# Fitting a helical minibinder to a nucleotidyltransferase loop

How can a helix grip a surface made mostly of loops, where greasy side chains lie among charges and exposed backbone? Nonpolar groups favor burial, while polar groups pay for losing water unless they find a partner. That is the problem posed by this site on a polymerase beta nucleotidyltransferase domain-containing protein from Gammaproteobacteria.

Target: MKEMIPERVKTIVKVISTEFNHRFQGKANLIWFGSWIKGNAYPQSDIDLAIEYNEELNSQDLTHFRNWLDDFPTLYRIDLVDMKSASDLLKQEIKRYGQRL

Starting binder, 88 residues: LPPSMSKKEKLIVIKKRLFEAAENADKGSILLAKHIVRVIDKLLEDEDGSEEVIEKGKKKLIKKKKKYPDAKNDSIKDLYNDVMSVIN

Structure prediction before any mutation:
């Protein structure tokens, strides 16, 4: 069995994904990827999220969401990757290991 | 922290201790600690040990300490002082 992800990390991800889905309502999805999902995270590892677009999003709305993340009270760095600009290697990792939220 | 430990190694230890202290901290302390961690990350990313990065970090820490005067967690306040000591 994989090591359990700490409840505090799962709670943070849940709050962030709920806010994202409220703001974008199916126009895009968040994908959780990286060390927490692969099971090799350290206790202070970044939380890596990717935006998967179903349609083009308004850039101001994305900026507002990024500002909301910046004010979110957590020590974890939230790395929010835009799938449109990600390298092919990173896209393959996200597709292989990522969890849609 | 041992005197033989490099500045970057000290910052890594302080970052770990900030995460541990934040588990029981009030919101103001968490937000202060968040910004301390962001400064630590910038310093760790700076391969050259640039004075410009250090000075920007010092200014940000001073500003954020004033922004969260309601921070109550003593361990986080001590760790703030530890970071300031390491980068001075």
């Amino acid at each position: 069995m994989k090591e359990m992800i700490p409840e505090r990390v799962k709670t943070i991800v849940k709050v962030i994904s709920t806010e994202f889905n409220h703001r974008f309502q199916g126009k895009a999805n968040l994908i959780w990827f990286g060390s927490w999902i692969k099971g090799n995270a350290y206790p202070q590892s970044d939380i890596d999220l990717a935006i998967e677009y179903n349609e083009e999003l308004n850039s101001q709305d994305l900026t507002h969401f990024r500002n909301w993340l910046d004010d979110f009270p957590t020590l974890y760095r939230i790395d929010l990757v835009d799938m449109k600009s990600a390298s092919d290697l990173l896209k393959q990792e996200i597709k292989r290991y990522g969890q849609r939220l | 922290l041992p005197p033989s430990m490099s500045k970057k190694e000290k910052l890594i230890v302080i970052k770990k201790r900030l995460f541990e202290a934040a588990e029981n901290a009030d919101k103001g302390s968490i937000l202060l600690a968040k910004h301390i961690v962001r400064v630590i990350d910038k310093l760790l990313e700076d391969e050259d040990g640039s004075e410009e990065v250090i000075e920007k970090g010092k200014k940000k820490l001073i500003k954020k300490k004033k922004k969260y005067p309601d921070a109550k967690n003593d361990s986080i306040k001590d760790l703030y002082n530890d970071v300031m000591s390491v980068i001075n």

The site comprises the target's loop residues P43, Q44 and F72 through R77, along with R8, D70 and D71 in helices. Every swap is in the binder, and each mutant is built on and compared with the best design so far. All structures and effects described here are predictions from a structural model, unverified by experiment.

## 1. K34L

K34, in binder helix 2, hydrogen-bonds to the backbone of target D70 and F72. Modelled with the target, the K34L mutant is seemingly a weaker binder and is set aside. No reliable binding arrangement emerges. Leucine's side chain cannot donate hydrogen bonds, which probably leaves the target backbone without a partner.

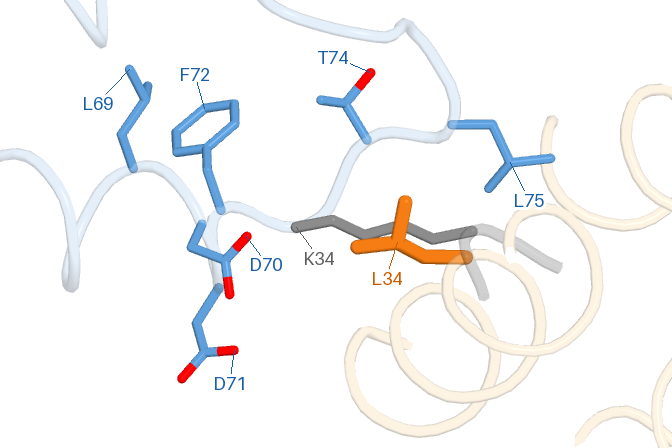
K34L near target D70, F72 and T74, with the old side chain gray, the new one orange and target residues blue. Here and below, any dashes link polar atoms that lie close in one sampled model; only those that persist from model to model count as bonds in the text.

## 2. I30V and E45L

In helix 2, I30 rests against target P73 and T74, while E45 grazes target R77. Together, I30V and E45L are expected to leave the complex about as stable as before, and neither is kept. V30 retains the same partners, and L45 makes no lasting contact, so little changes at the interface.

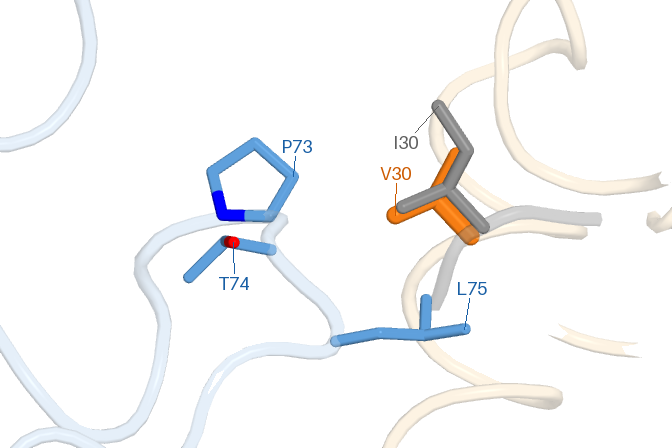
I30V beside target P73, T74 and L75.

## 3. A33G

A33, in helix 2, lies against target L75. For the A33G mutant, predicted binding improves, making it the best design so far. G33 only brushes L75. Glycine usually destabilizes helices, and the reduced contact does not explain the gain, though removing the methyl group may let the loop settle more comfortably.

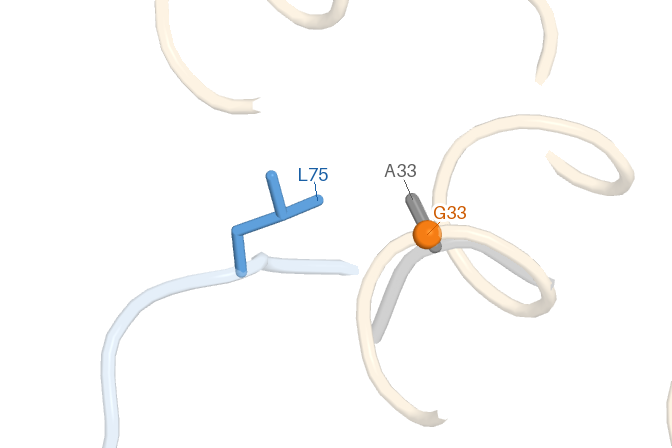
A33G beside target L75.

## 4. F19M

F19, in helix 1, nestles against target Q44, L75 and Y76. Introducing F19M sharply lowers predicted affinity, so phenylalanine stays. M19 reaches the same residues, but a flexible chain probably fills this space less well than a broad, rigid ring.

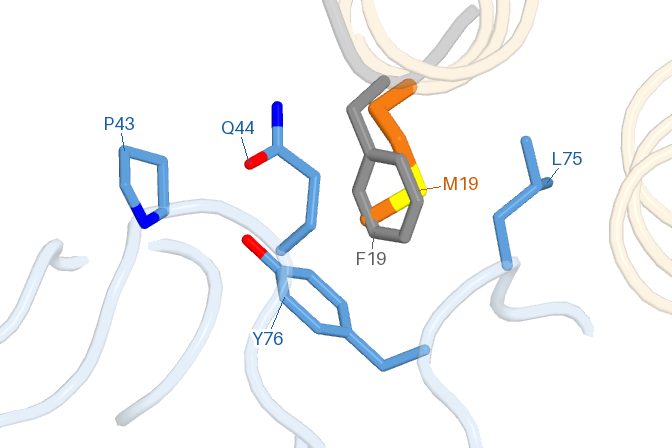
F19M among target P43, Q44, L75 and Y76.

## 5. K27L and K34Q

In helix 2, K27 leans on target P73, and K34 bonds to the backbone of target D70 and F72. The mutant with K27L and K34Q is seemingly a stronger binder in the model and becomes the best design so far, carrying G33 with it.

L27 still touches P73. Q34 hydrogen-bonds to the backbone of F72 and T74 and rests against T74, which binder I30 no longer does. Binder R38 gains a hydrogen bond to the backbone of target D70, and binder E45 forms a salt bridge with target R77. Leucine plausibly suits proline's nonpolar ring, and glutamine can both donate and accept hydrogen bonds, but the gain cannot be assigned to either swap alone.

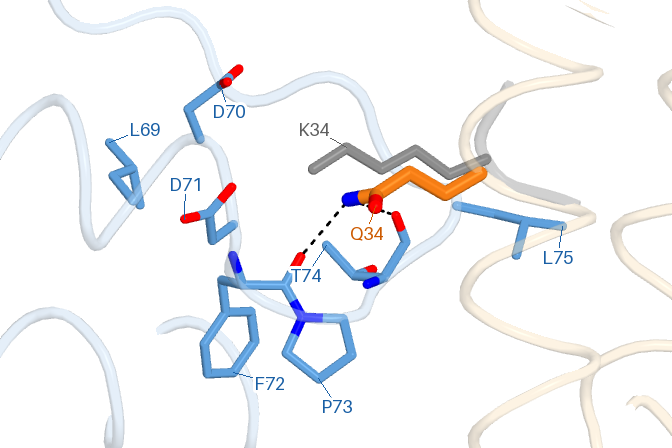
K34Q alongside target residues L69 through L75.

## 6. R38K

R38, in helix 2, engages target D70 through a salt bridge and a backbone hydrogen bond. R38K is expected to weaken the complex greatly and is dropped. K38 makes both kinds of contact, so these alone do not explain the loss. Arginine's flat guanidinium group may hold them in better geometry.

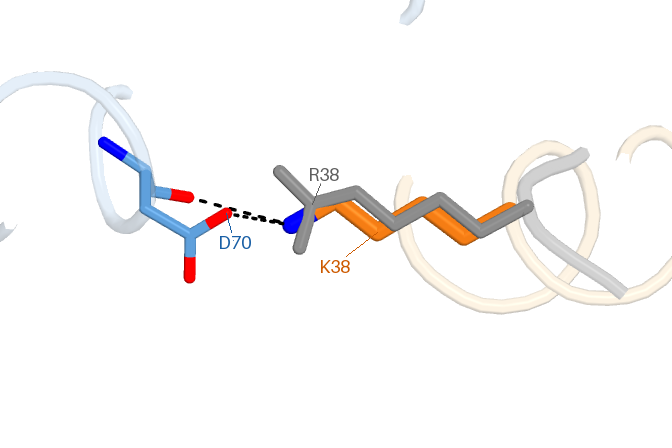
R38K beside target D70.

## 7. V37W

V37, in helix 2, sits against target L75. For the V37W mutant, predicted binding deteriorates severely, and valine stays. The model cannot place this binder with confidence. Tryptophan is probably too bulky for a space that valine fits.

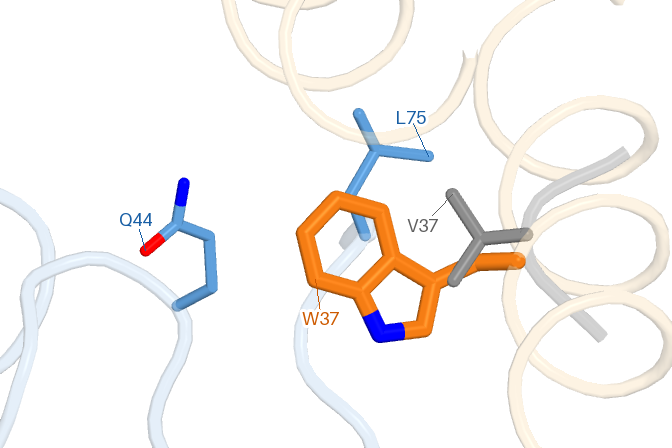
V37W near target Q44 and L75.

## 8. L18P

L18, in helix 1, makes only glancing contact with target L75. Introducing L18P greatly lowers predicted affinity, and the swap is discarded. No dependable complex emerges. Proline lacks the backbone NH that a helix needs, so it likely distorts the segment holding binder F19.

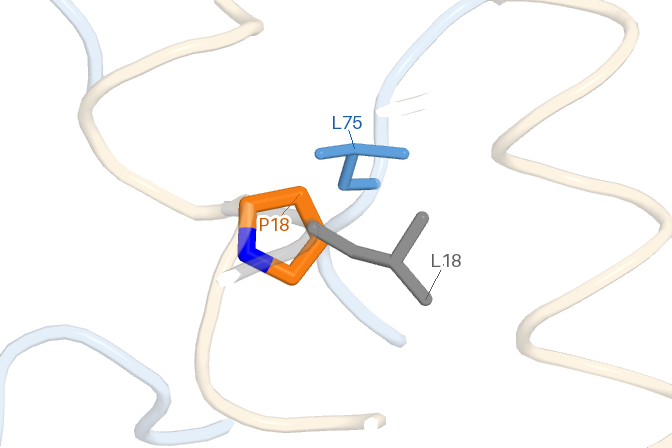
L18P near target L75.

## 9. F19M with L27 and Q34 present

F19 still contacts target Q44, L75 and Y76 when F19M is tried on the updated binder. The modelled mutant is seemingly a much weaker binder and is not kept. This time even its placement is uncertain, suggesting that the changes in helix 2 cannot compensate for losing the ring.

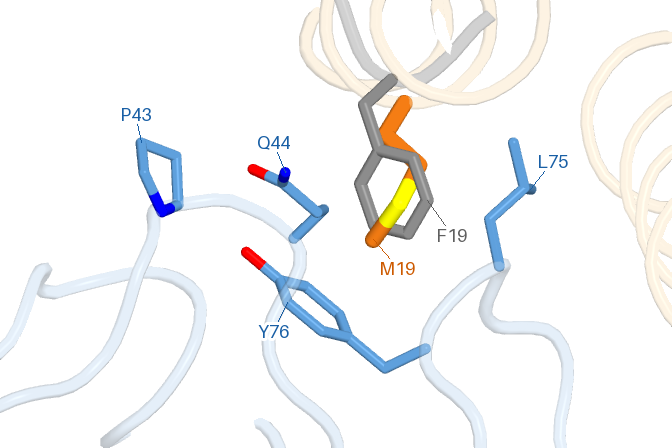
F19M with target P43, Q44, L75 and Y76.

## 10. E23K

E23, in helix 1, forms a salt bridge with target R8 in the starting design, though here it only skims that residue. E23K is expected to weaken the complex greatly, so glutamate remains. The model finds no convincing arrangement. Lysine probably turns attraction to R8 into repulsion, which can act without close contact.

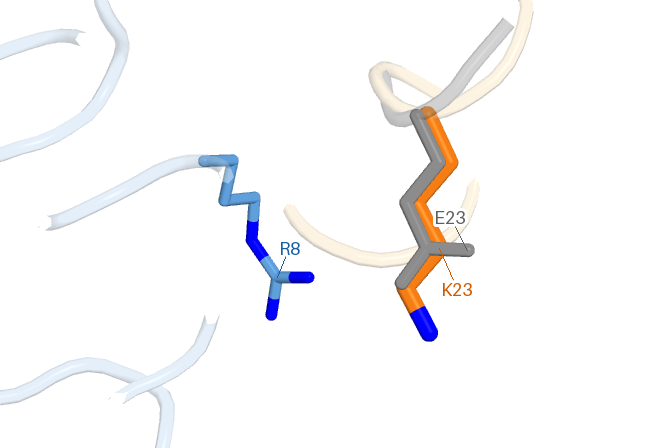
E23K near target R8, with the mutant laid onto the earlier design's pose.

## 11. L31Y

L31, in helix 2, presses against target P73. For the L31Y mutant, predicted binding improves, and it becomes the best design so far. Y31 keeps the P73 contact and adds a hydrogen bond to the backbone of target D71. Tyrosine likely succeeds by pairing a ring that covers proline with a hydroxyl that reaches a polar partner.

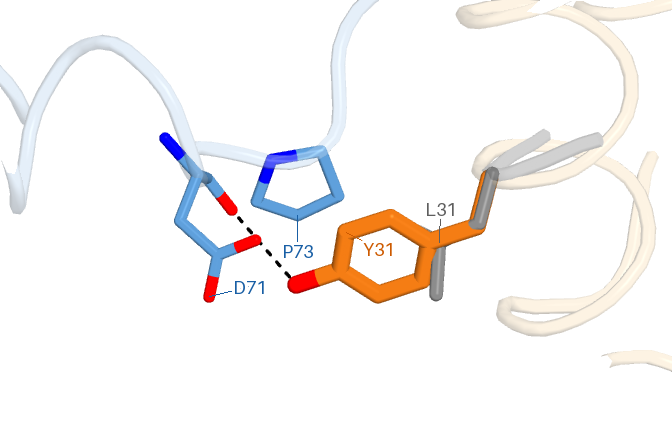
L31Y beside target D71 and P73.

## 12. K15Y and D41E

K15, in helix 1, grazes target Q44, while D41, in helix 2, has no consistent target partner. Introducing K15Y and D41E lowers predicted affinity, and neither is retained.

Y15 lies against Q44 and E41 forms a salt bridge with target R77, but binder E45 loses its own bridge to R77. Binder R38 leaves target D70 for the backbone of target L75 and Y76, ending up near the like charge of R77. The new contacts may cost more than they bring, although the responsible swap is unclear.

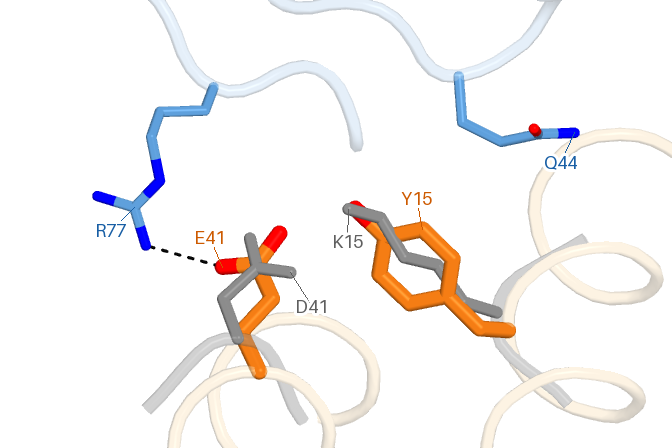
K15Y and D41E with target Q44 and R77.

## 13. R38H

R38 holds both the side chain and backbone of target D70. In the model, the R38H mutant is seemingly a far weaker binder, so arginine stays. H38 finds no stable partner, and binder Q34 loses its packing against target T74. Shorter and mostly uncharged, histidine probably cannot reproduce arginine's hold on D70.

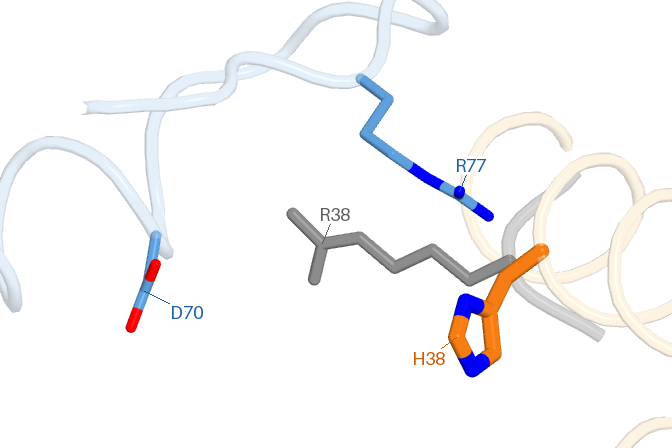
R38H with target D70 and R77.

## 14. K16L and E45R

K16, in helix 1, rests on target Q44, and E45, in helix 2, pairs with target R77. K16L and E45R together are expected to weaken the complex and are set aside. L16 still touches Q44, while R45 brings positive charge close to R77. Repulsion is a plausible cause, but the swaps are not tested separately.

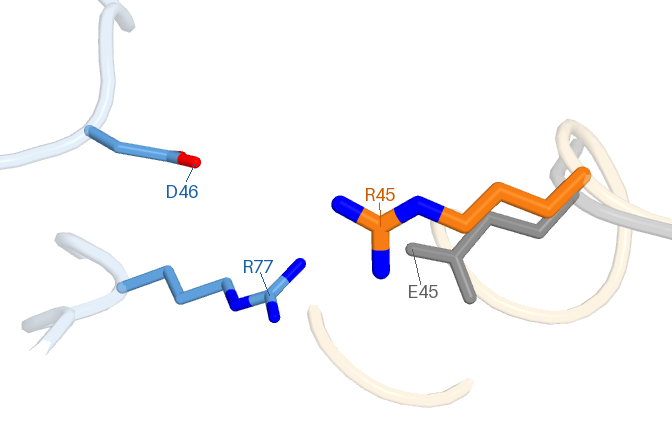
E45R near target D46 and R77.

## 15. K16Q

K16 lies against target Q44. For the K16Q mutant, predicted binding stays about the same, and the best design so far is retained. Q16 only brushes Q44, and binder E23 loses its packing against target R8. The close contact and charge of K16 appear to contribute little.

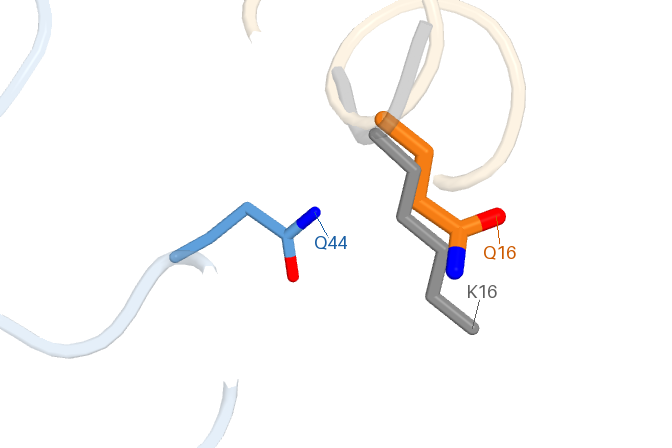
K16Q beside target Q44.

## 16. F19I and Y31E

F19 contacts target Q44, L75 and Y76, while Y31 covers target P73 and bonds to the backbone of target D71. Introducing F19I and Y31E sharply lowers predicted affinity, and both are dropped. The binder has no reliable placement. Both rings are gone, and glutamate brings negative charge toward acidic D71, so either swap could be responsible.

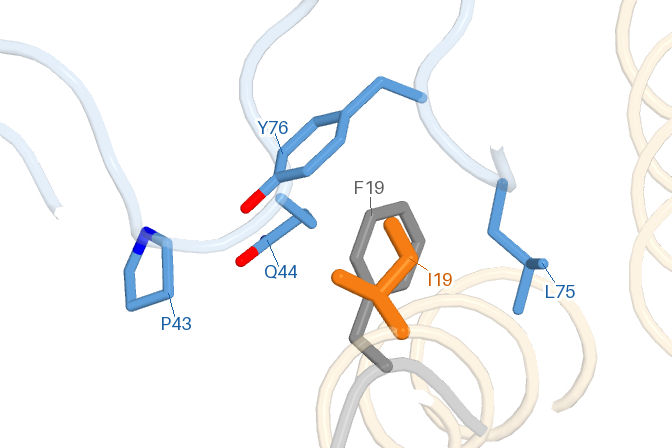
F19I among target P43, Q44, L75 and Y76.

## 17. Y31L and Q34F

Y31 bonds to the backbone of target D71, and Q34 to that of target F72 and T74. The modelled mutant with Y31L and Q34F is seemingly a much weaker binder and is discarded. No trustworthy complex emerges. Neither new side chain can make those hydrogen bonds, and phenylalanine may also crowd the loop, but their separate shares of the loss are unknown.

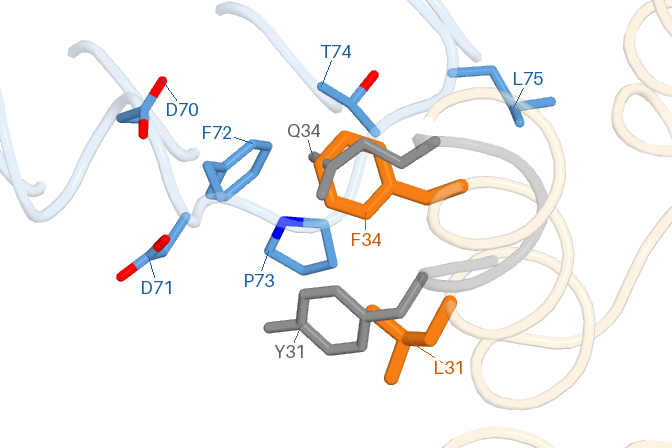
Q34F and Y31L with target residues D70 through L75.

## 18. Q34L

Q34 touches target T74 and hydrogen-bonds to the backbone of F72 and T74. Q34L is expected to weaken the complex, so glutamine stays. L34 fits against target P73, T74 and L75, but this nonpolar contact apparently cannot repay the lost hydrogen bonds.

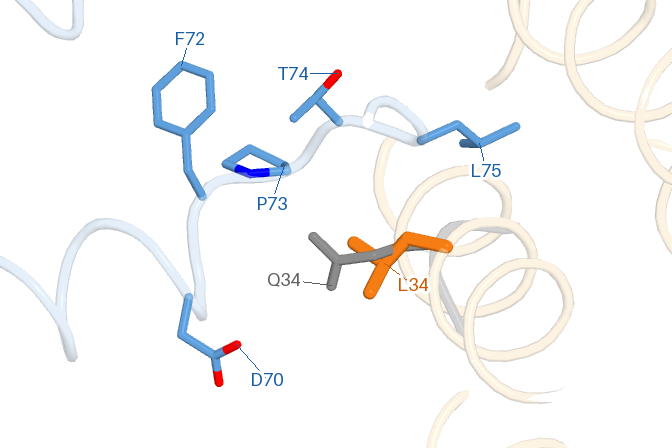
Q34L with target D70 and F72 through L75.

## 19. Q34A

Q34 links helix 2 to the backbone of target F72 and T74. For the Q34A mutant, predicted binding deteriorates severely, and the swap is not kept. A34 scarcely reaches target T74 and L75, and binder R38 shifts from target D70 to the backbone of L75 and Y76. Alanine supplies neither glutamine's hydrogen bonds nor leucine's bulk, which may explain the large loss.

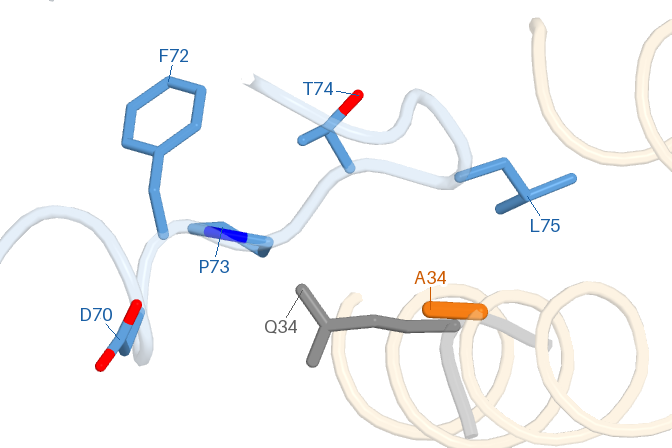
Q34A with target D70 and F72 through L75.

## The resulting design

The best design overall comes from mutant 11 and carries K27L, L31Y, A33G and K34Q. It is predicted to bind far better than the starting binder, with a confidently modelled interface.

Final binder: LPPSMSKKEKLIVIKKRLFEAAENADLGSIYLGQHIVRVIDKLLEDEDGSEEVIEKGKKKLIKKKKKYPDAKNDSIKDLYNDVMSVIN

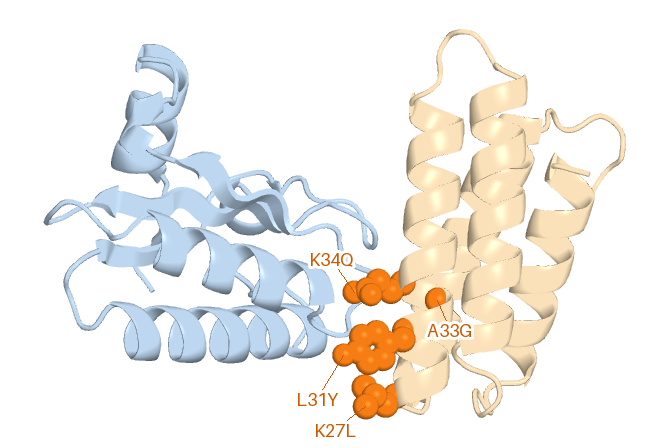
The whole final complex, with the target pale blue, the binder pale orange and side chains that differ from the start shown as orange spheres.

## What this target wants from a binder

The predictions favor closely fitted nonpolar contact around target L75. Binder position 19 prefers phenylalanine to methionine, position 37 prefers compact valine to tryptophan, and position 33 does better with glycine than alanine, while A22 also rests on L75. Binder L27, I30 and Y31 cover target P73.

They also favor polar partners for the target's backbone: tyrosine at binder position 31 for D71, glutamine at 34 for F72 and T74, and arginine at 38 for both the backbone and the charge of D70. Glutamates at binder positions 23 and 45 complement target R8 and R77, although the latter pairing has weaker support. Positions 16 and 30 appear to tolerate modest changes.

The predictions argue against nonpolar side chains at binder position 34, lysine or histidine at 38, positive charge facing the target's arginines, proline within helix 1, and added contacts that pull binder R38 away from target D70.